# Mutating a minibinder against a putative quinol monooxygenase

The target was a putative quinol monooxygenase from Enterococcus viikkiensis.

Target sequence: MIIVNAKFQVKPEKRDEFLSDIKKLITYTKAELGNLTYDLYQETEDENSFMMVENWEDESSAQAHSQSLPFLEFSEKVASYSARKPELKVARMN

Starting binder: MEDYFDAYFRLASLLIENSDKLSKEDRRAYFRKANLAIEDHNDDPEKAARKIEEIIEKLEEYLEQ

Modelled complex:
Amino acid sequence: MIIVNAKFQVKPEKRDEFLSDIKKLITYTKAELGNLTYDLYQETEDENSFMMVENWEDESSAQAHSQSLPFLEFSEKVASYSARKPELKVARMN
Amino acid sequence: MEDYFDAYFRLASLLIENSDKLSKEDRRAYFRKANLAIEDHNDDPEKAARKIEEIIEKLEEYLEQ
């Protein structure tokens, strides 16, 4: 199992656009083969800070997601939302 | 577990984290190079990993200007 955490710090004026766009990505991703979890969380102390928690069955599933058209389209817009560069971390569970 | 996946994930992470310096076309080109390395070395995942690491090195040079 592959765990991915993606942290986003968004500009206040872009937050609604970010949420609208990422909701579409969430809907697509939950239907992808090998996706186990794909849920967005908001920080309780900062309404502009978000964490995507992702669980994937295997490396191939996570790899396919990173190259999917919906992901590439969303990620093209990430810089426009971001107050800081996003941070991605990966862990494996055997 | 695929021997090249660590290198692949590093590449993917760099492409996402530096989207302010990379167009969609740039990111697609890097993914295409990684896919070709995996396909060309299907029977040698360690060589695929080394080819992807070479791609990462070129990307890092570009990002540093």

All structures and binding outcomes here were predicted by computation, and none was measured.

## Helix 1 and the far end of helix 2

The first variant combined Met1→Arg and Phe9→Tyr. The binder's Met1 grazed the target's Glu59 and Arg92, while Phe9, in helix 1, packed against the target's Val90. It came out behind the starting design in the prediction, with no reliable placement on the target. A hydroxyl may have been unwelcome beside valine, though the new arginine could also have been responsible.

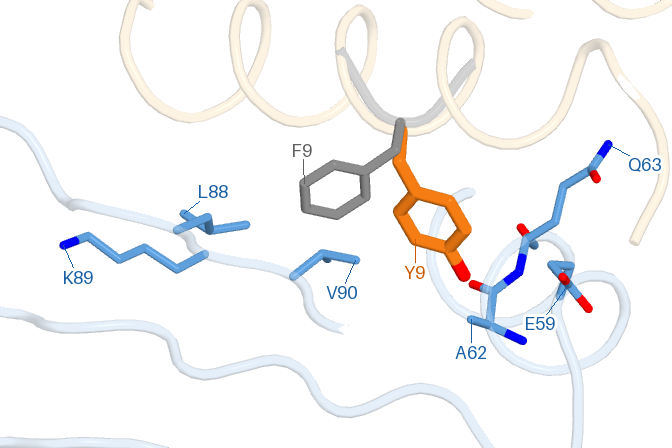
Phe9→Tyr overlaid on the parent's pose near Glu59, Ala62 and Val90, with the old side chain gray, the new one orange and target residues blue. Here and below, any dashes link polar atoms that lie close in one sampled model; the text counts only contacts that most of the models share.

Next came Tyr8→Phe, at a helix 1 residue that lay against the target's Gln63 and hydrogen-bonded to its Ser66 and Gln67. The mutation was predicted to improve binding, and this variant became the parent. Phe8 packed on the target's Gln63 and Gln67, and the binder's Asp3 gained a salt bridge to the target's Arg92. The hydroxyl was apparently dispensable, perhaps because its hydrogen bonds did not repay the cost of shedding water.

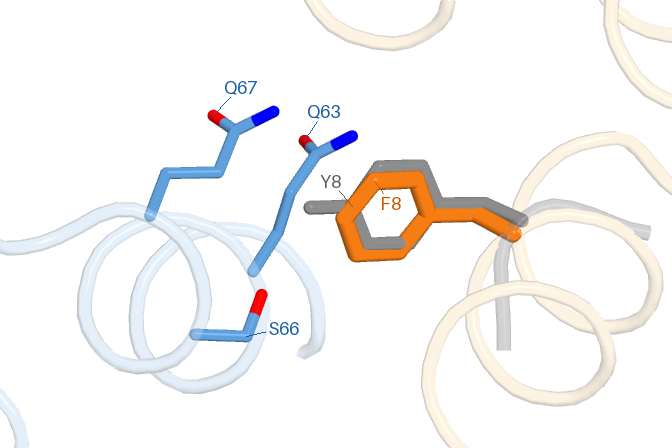
Tyr8→Phe beside the target's Gln63, Ser66 and Gln67.

Glu39→Asn changed a helix 2 residue that had no lasting contact with the target. By the model, this variant was far less likely to bind, and it was dropped. No dependable pose emerged, and the parent's contacts did not explain why.

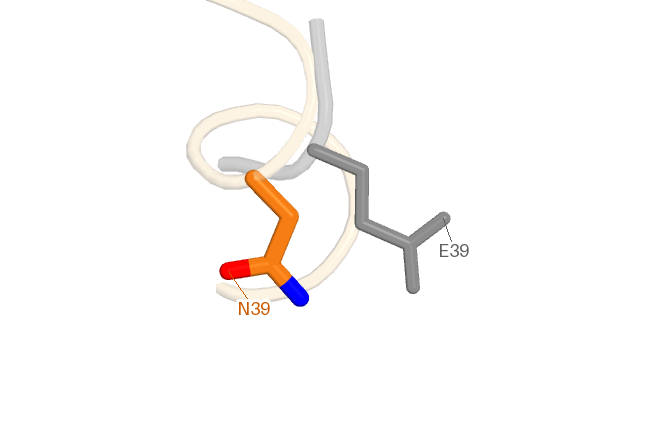
Glu39→Asn, with no target residue close enough to draw.

Asp3→Ser, Phe9→Tyr and Asn35→Lys were then made together. Asp3 paired with the target's Arg92, Phe9 sat among its Glu59, Ala62, Val90 and Arg92, and Asn35 rested on its Gln67. The variant fell far behind in the prediction and could not be placed with confidence. Tyrosine at position 9 had again accompanied a setback, but removing a salt-bridging carboxylate was another plausible cause.

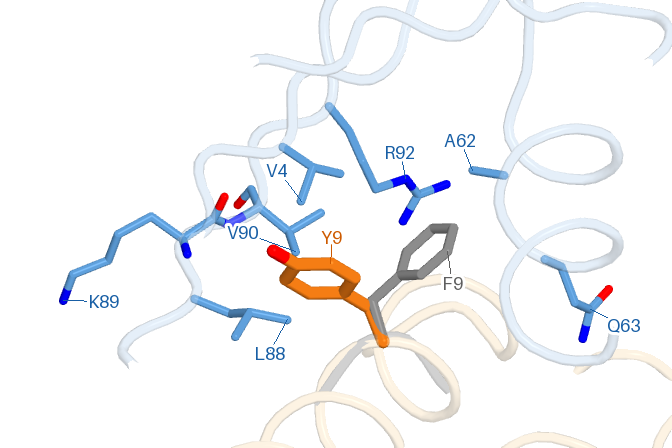
Phe9→Tyr overlaid on the parent's pose among the target's Val4, Ala62, Val90 and Arg92.

## Along helix 1 and around the turn

Another variant carried Glu17→Arg, Asn18→Gln and Arg27→Glu. Glu17 lay on the target's Glu87 and hydrogen-bonded to the backbone of its Leu88. Asn18 bonded to the target's Lys85, and Arg27 brushed its Ser75 and Glu76. The set was predicted to impair binding severely, leaving the pose uncertain. Arginine probably could not replace a carboxylate as a hydrogen-bond acceptor, and Glu27 may have been repelled by the target's Glu76.

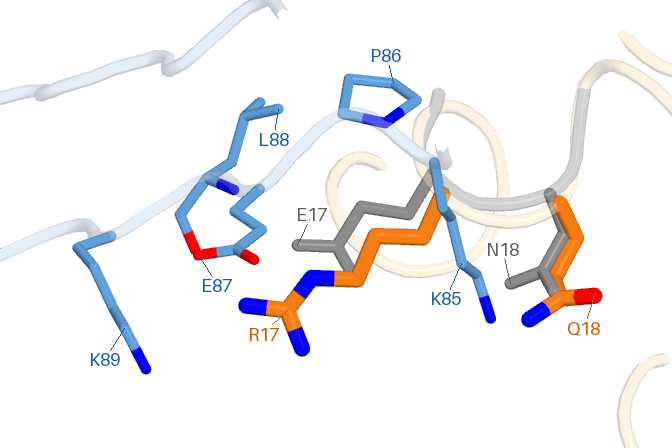
Glu17→Arg and Asn18→Gln overlaid on the parent's pose along the target's Lys85 to Lys89.

Ala12→Lys, Ser19→Gly and Ala49→Leu followed. Neither Ala12 in helix 1 nor Ala49 in helix 3 touched the target consistently, and Ser19 only skimmed its Ser75, Val78 and Ala79. This variant came out far ahead in the prediction and took over as parent. Lys12 hydrogen-bonded to the target's Ser66 and packed on its Phe71 and Leu88, while Gly19 grazed the target's Ala79 and Leu49 stayed off the interface. Lysine has a long nonpolar stem and a polar tip, which seemed suited to this mixed patch, although its contribution was never isolated.

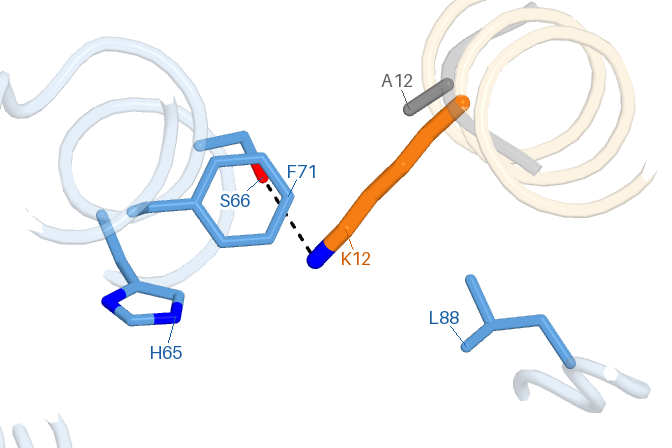
Ala12→Lys with the target's His65, Ser66, Phe71 and Leu88.

Around the turn into helix 2 came Lys21→Arg, Lys24→Glu and Arg27→Pro. Lys21 sat near the like charge of the target's Lys85, Lys24 lay on its Glu76, and Arg27 touched that area lightly. The model made binding much less likely, so the parent stayed. Arg21 and Glu24 held no steady contacts, and Pro27 only grazed the target's Glu76. Charge repulsion at position 24, or strain from a proline further into the helix, could have contributed.

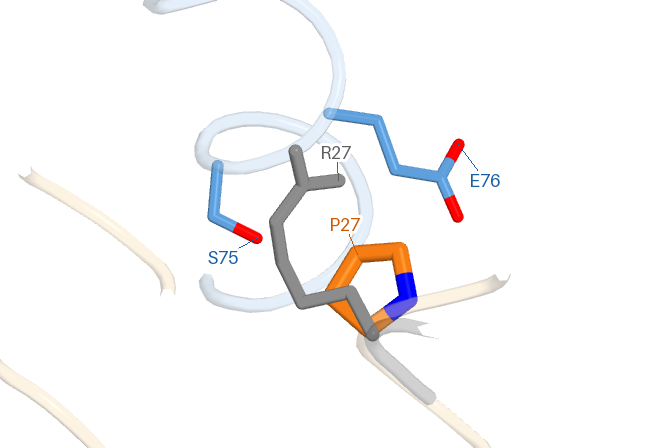
Arg27→Pro near the target's Ser75 and Glu76.

Phe8→Leu, Phe9→Leu and Glu17→Leu all lay in helix 1. Phe8 covered the target's Gln63 and Ser66, Phe9 occupied the patch around its Val90, and Glu17 bonded to its Leu88 backbone. Predicted binding was badly impaired, and no trustworthy pose remained. Leucine is hydrophobic, but it offers neither a flat ring nor a hydrogen-bonding side chain, and either shortcoming may have mattered.

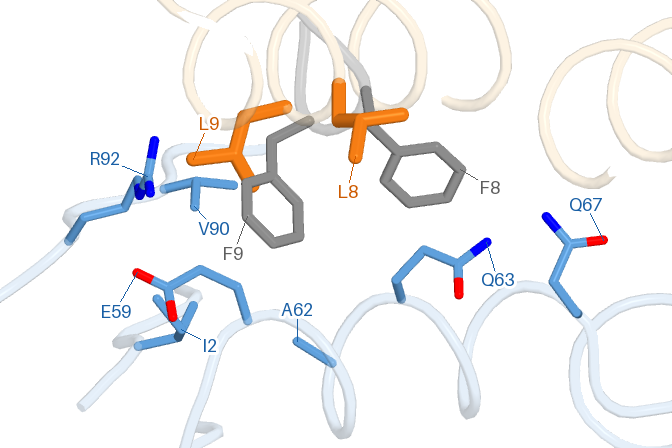
Phe8→Leu and Phe9→Leu overlaid on the parent's pose near the target's Glu59, Gln63 and Val90.

## The aromatic contacts and their flanks

Lys12→Val, Asn18→Gly and Phe31→Glu spanned both contact helices. Lys12 reached the target's Ser66, Phe71 and Leu88, and Asn18 bonded to its Lys85. Phe31 packed on the target's Phe71 and Leu72 and shared a backbone hydrogen bond with its Gln67. The variant finished far behind the parent in the prediction, without a settled pose. A short valine and a charged glutamate would probably have covered the hydrophobic surface around the target's Phe71 poorly.

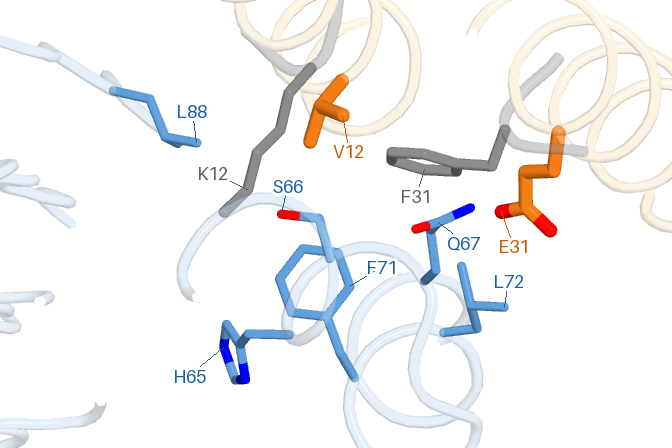
Lys12→Val and Phe31→Glu around the target's Ser66, Phe71, Leu72 and Leu88.

Phe5→Tyr and Phe8→Trp enlarged neighboring rings, Phe5 against the target's Glu59, Ser60 and Gln63, and Phe8 against its Gln63 and Ser66. The pair was predicted to impair binding. Trp8 kept the same partners, while Tyr5 exchanged the target's Ser60 for Arg92. In helix 2, Phe31 and Asn35 lost hydrogen bonds to the target's Gln67 and Gln63, respectively, so the extra bulk may have unsettled the neighboring helix.

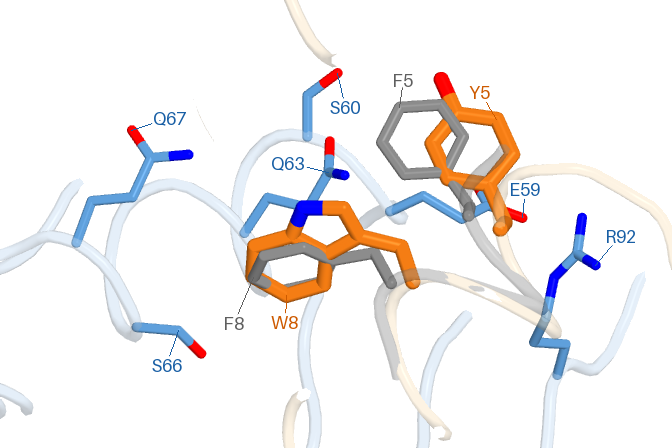
Phe5→Tyr and Phe8→Trp with the target's Glu59, Ser60, Gln63, Ser66 and Arg92.

Tyr4→Phe, Glu17→Lys and Asp20→Asn came next. Tyr4 skimmed the target's Gln63 and Asp20 its Ala79 and Lys85, while Glu17 held the bond to its Leu88 backbone. By the model, this variant was far less likely to bind, and its placement was unresolved. Arginine, leucine and lysine at position 17 had now all accompanied large setbacks, which suggested that the glutamate mattered, although it was never changed alone.

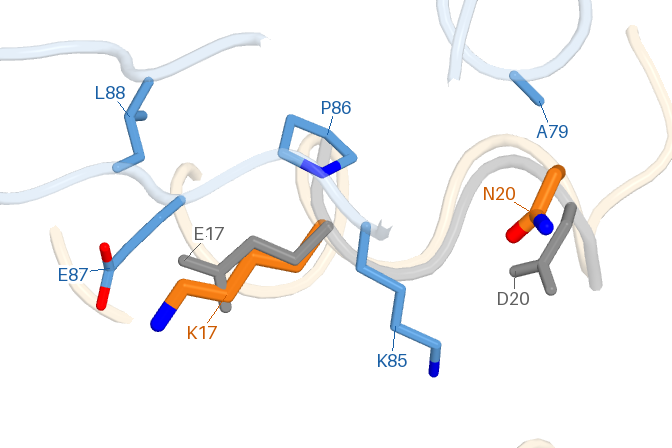
Glu17→Lys and Asp20→Asn overlaid on the parent's pose near the target's Ala79, Lys85 and Leu88.

## Helix 2 and the supporting fold

Arg32→Ile replaced a helix 2 residue in slight contact with the target's Gln67. The prediction put it far behind. Ile32 made no steady contact, and the hydrogen bonds of Phe31 to the target's Gln67 and of Asn35 to its Gln63 disappeared. A branched hydrophobic residue may have shifted this stretch, though the contacts hardly accounted for so large a drop.

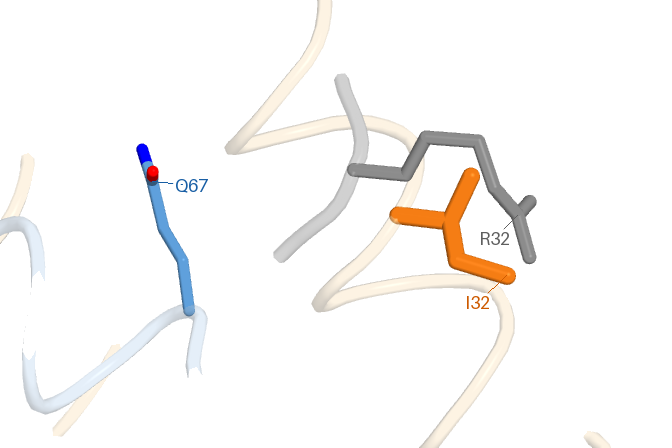
Arg32→Ile beside the target's Gln67.

Lys21→Glu and Arg28→Asn altered a lysine close to the target's Lys85 and an arginine salt-bridged to its Glu76. Predicted binding was essentially unchanged, and the parent was retained. Glu21 formed a salt bridge with the target's Lys85, while Asn28 packed on and hydrogen-bonded to its Glu76. Gaining one ion pair may simply have offset losing the other.

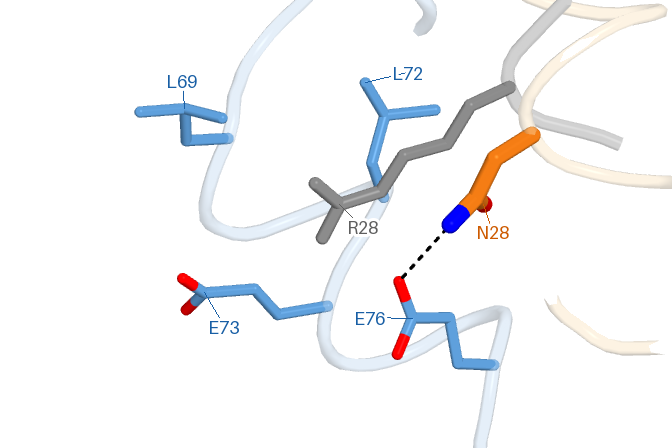
Arg28→Asn near the target's Leu69, Leu72, Glu73 and Glu76.

Tyr62→Lys was in helix 3, at a position with no steady target contact. This variant was less likely to bind, by the model. Lys62 also stayed clear of the target, yet the binder's Phe5 moved from the target's Ser60 and Gln63 toward its Ile2 and Ala62. The effect was presumably indirect, perhaps through packing of the binder's own helices.

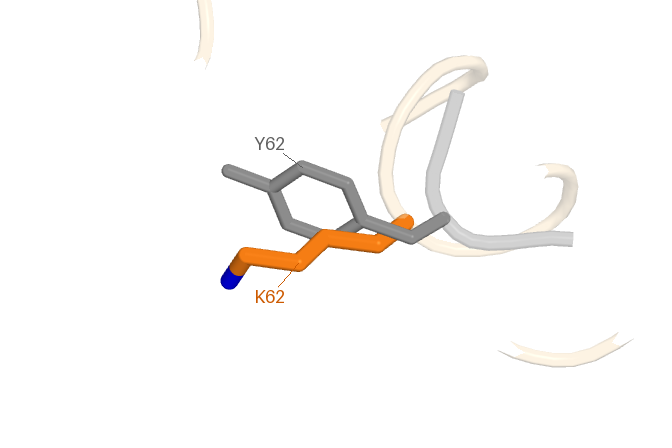
Tyr62→Lys, with no target residue near enough to show.

Tyr4→Asp, Lys12→Tyr and Phe31→Leu were combined next. Tyr4 lightly touched the target's Gln63, Lys12 bonded to its Ser66 while lying on its Phe71 and Leu88, and Phe31 covered its Phe71 and Leu72. Together they were predicted to impair binding greatly. Asp4 made no steady contact, Tyr12 kept the packing without the hydrogen bond, and Leu31 merely brushed the target's Ser66 and Leu72. Asp3 also lost its salt bridge to the target's Arg92. Reduced hydrophobic cover and lost polar contacts probably both counted.

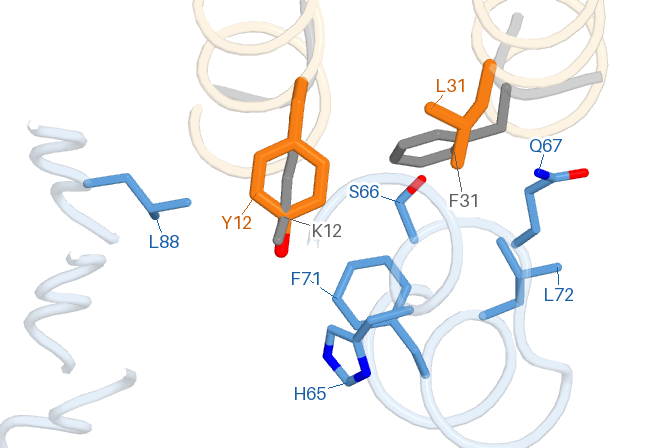
Lys12→Tyr and Phe31→Leu among the target's Ser66, Phe71, Leu72 and Leu88.

## The rim of the interface

Lys21→Met, Lys24→Arg and Phe31→Tyr changed residues facing, respectively, the target's Lys85, its Glu76, and its Phe71 and Leu72. The variant came out level in the prediction and was not carried forward. Met21 had no steady partner, Arg24 salt-bridged to the target's Glu76, and Tyr31 preserved the ring packing but lost the backbone bond with the target's Gln67. Position 31 seemed to tolerate another aromatic, while the added ion pair brought no evident net gain.

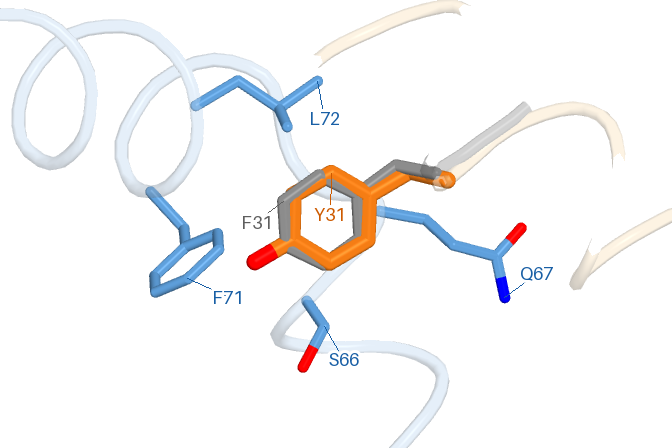
Phe31→Tyr with the target's Ser66, Gln67, Phe71 and Leu72.

Lys24→Pro and Arg27→Ile lay early in helix 2, where Lys24 packed on the target's Glu76 and Arg27 grazed its Ser75 and Glu76. The pair was predicted to improve binding and gave the new parent. Ile27 packed on the target's Glu76 and Pro24 touched it lightly, although Asp3 lost its bridge to the target's Arg92. Proline is often comfortable at the start of a helix, and isoleucine may have fitted the glutamate's nonpolar stem, but their effects could not be separated.

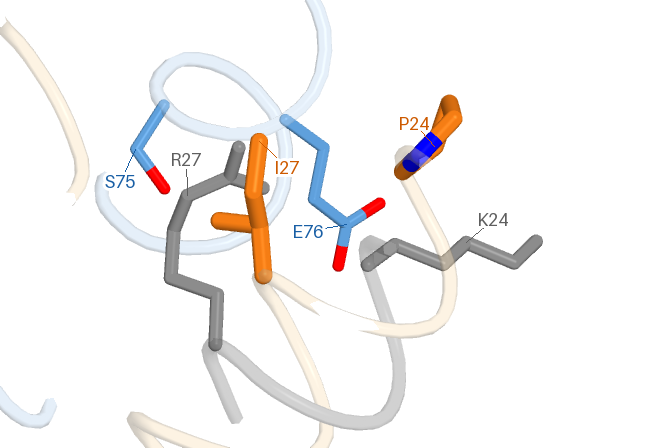
Lys24→Pro and Arg27→Ile beside the target's Ser75 and Glu76.

Tyr4→Gln, Ser13→Ala and Glu39→Asn were made on that parent. Tyr4 now packed on the target's Gln63, Ser13 skimmed its Leu88, and Glu39 had no lasting contact. The variant came out ahead in the prediction and was kept. Gln4 left the interface, Ala13 packed on the target's Leu88, and Asn39 hydrogen-bonded to its Gln63 and Gln67. Asp3 also regained its salt bridge to the target's Arg92. Alanine plausibly suited a leucine neighbor better than serine did. Because Glu39→Asn alone had fared much worse in an earlier parent, its value seemed to depend on the surrounding mutations.

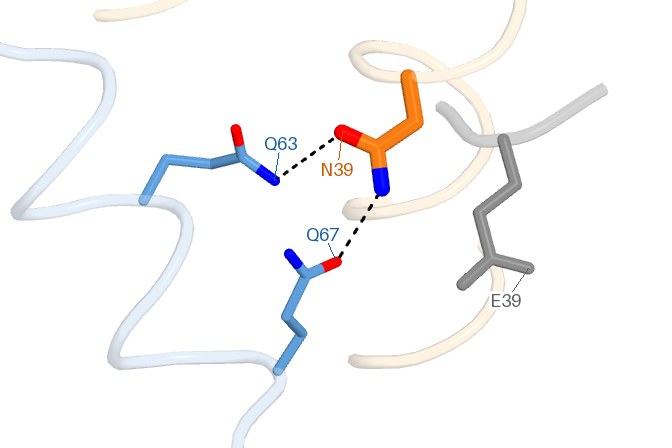
Glu39→Asn with the target's Gln63 and Gln67.

## What the target wants from a binder

That last variant was the best overall, far ahead of the starting design in the prediction and with a confidently modelled interface. It carried Tyr4→Gln, Tyr8→Phe, Ala12→Lys, Ser13→Ala, Ser19→Gly, Lys24→Pro, Arg27→Ile, Glu39→Asn and Ala49→Leu.

Final binder: MEDQFDAFFRLKALLIENGDKLSPEDIRAYFRKANLAINDHNDDPEKALRKIEEIIEKLEEYLEQ

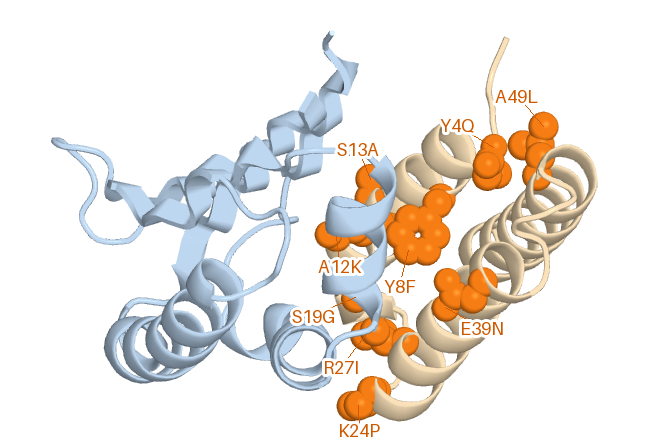
The final complex, with the target pale blue, the binder pale orange and side chains that differ from the start shown as orange spheres.

The predictions favored phenylalanines at binder positions 5, 8 and 9, covering the target's surface from Glu59 to Ser66 and across to Val90, and an aromatic at 31 against its Phe71 and Leu72. Near the target's Leu88 they favored a long, polar-tipped lysine at 12, a small nonpolar residue at 13 and a glutamate at 17 to bond with the backbone. Of these, only the preference at 8 was shown by a single mutation.

Around that core, the best model placed the binder's Asp3 and Asp6 against the target's Arg92, Ile16 against its Ser75 and Pro86, and Pro24, Ile27 and Arg28 against its Glu76. The binder's Asn35 and Asn39 supplied neutral hydrogen-bonding partners for the target's Gln63 and Gln67, with the benefit at 39 depending on context.

Mostly on the evidence of combined mutations, the predictions argued against shrinking the rings to leucine, enlarging those in helix 1, replacing Lys12 or Glu17, or putting acids opposite the target's Glu76. They also cautioned against treating peripheral residues as free to change, since both Arg32→Ile and Tyr62→Lys impaired predicted binding on their own.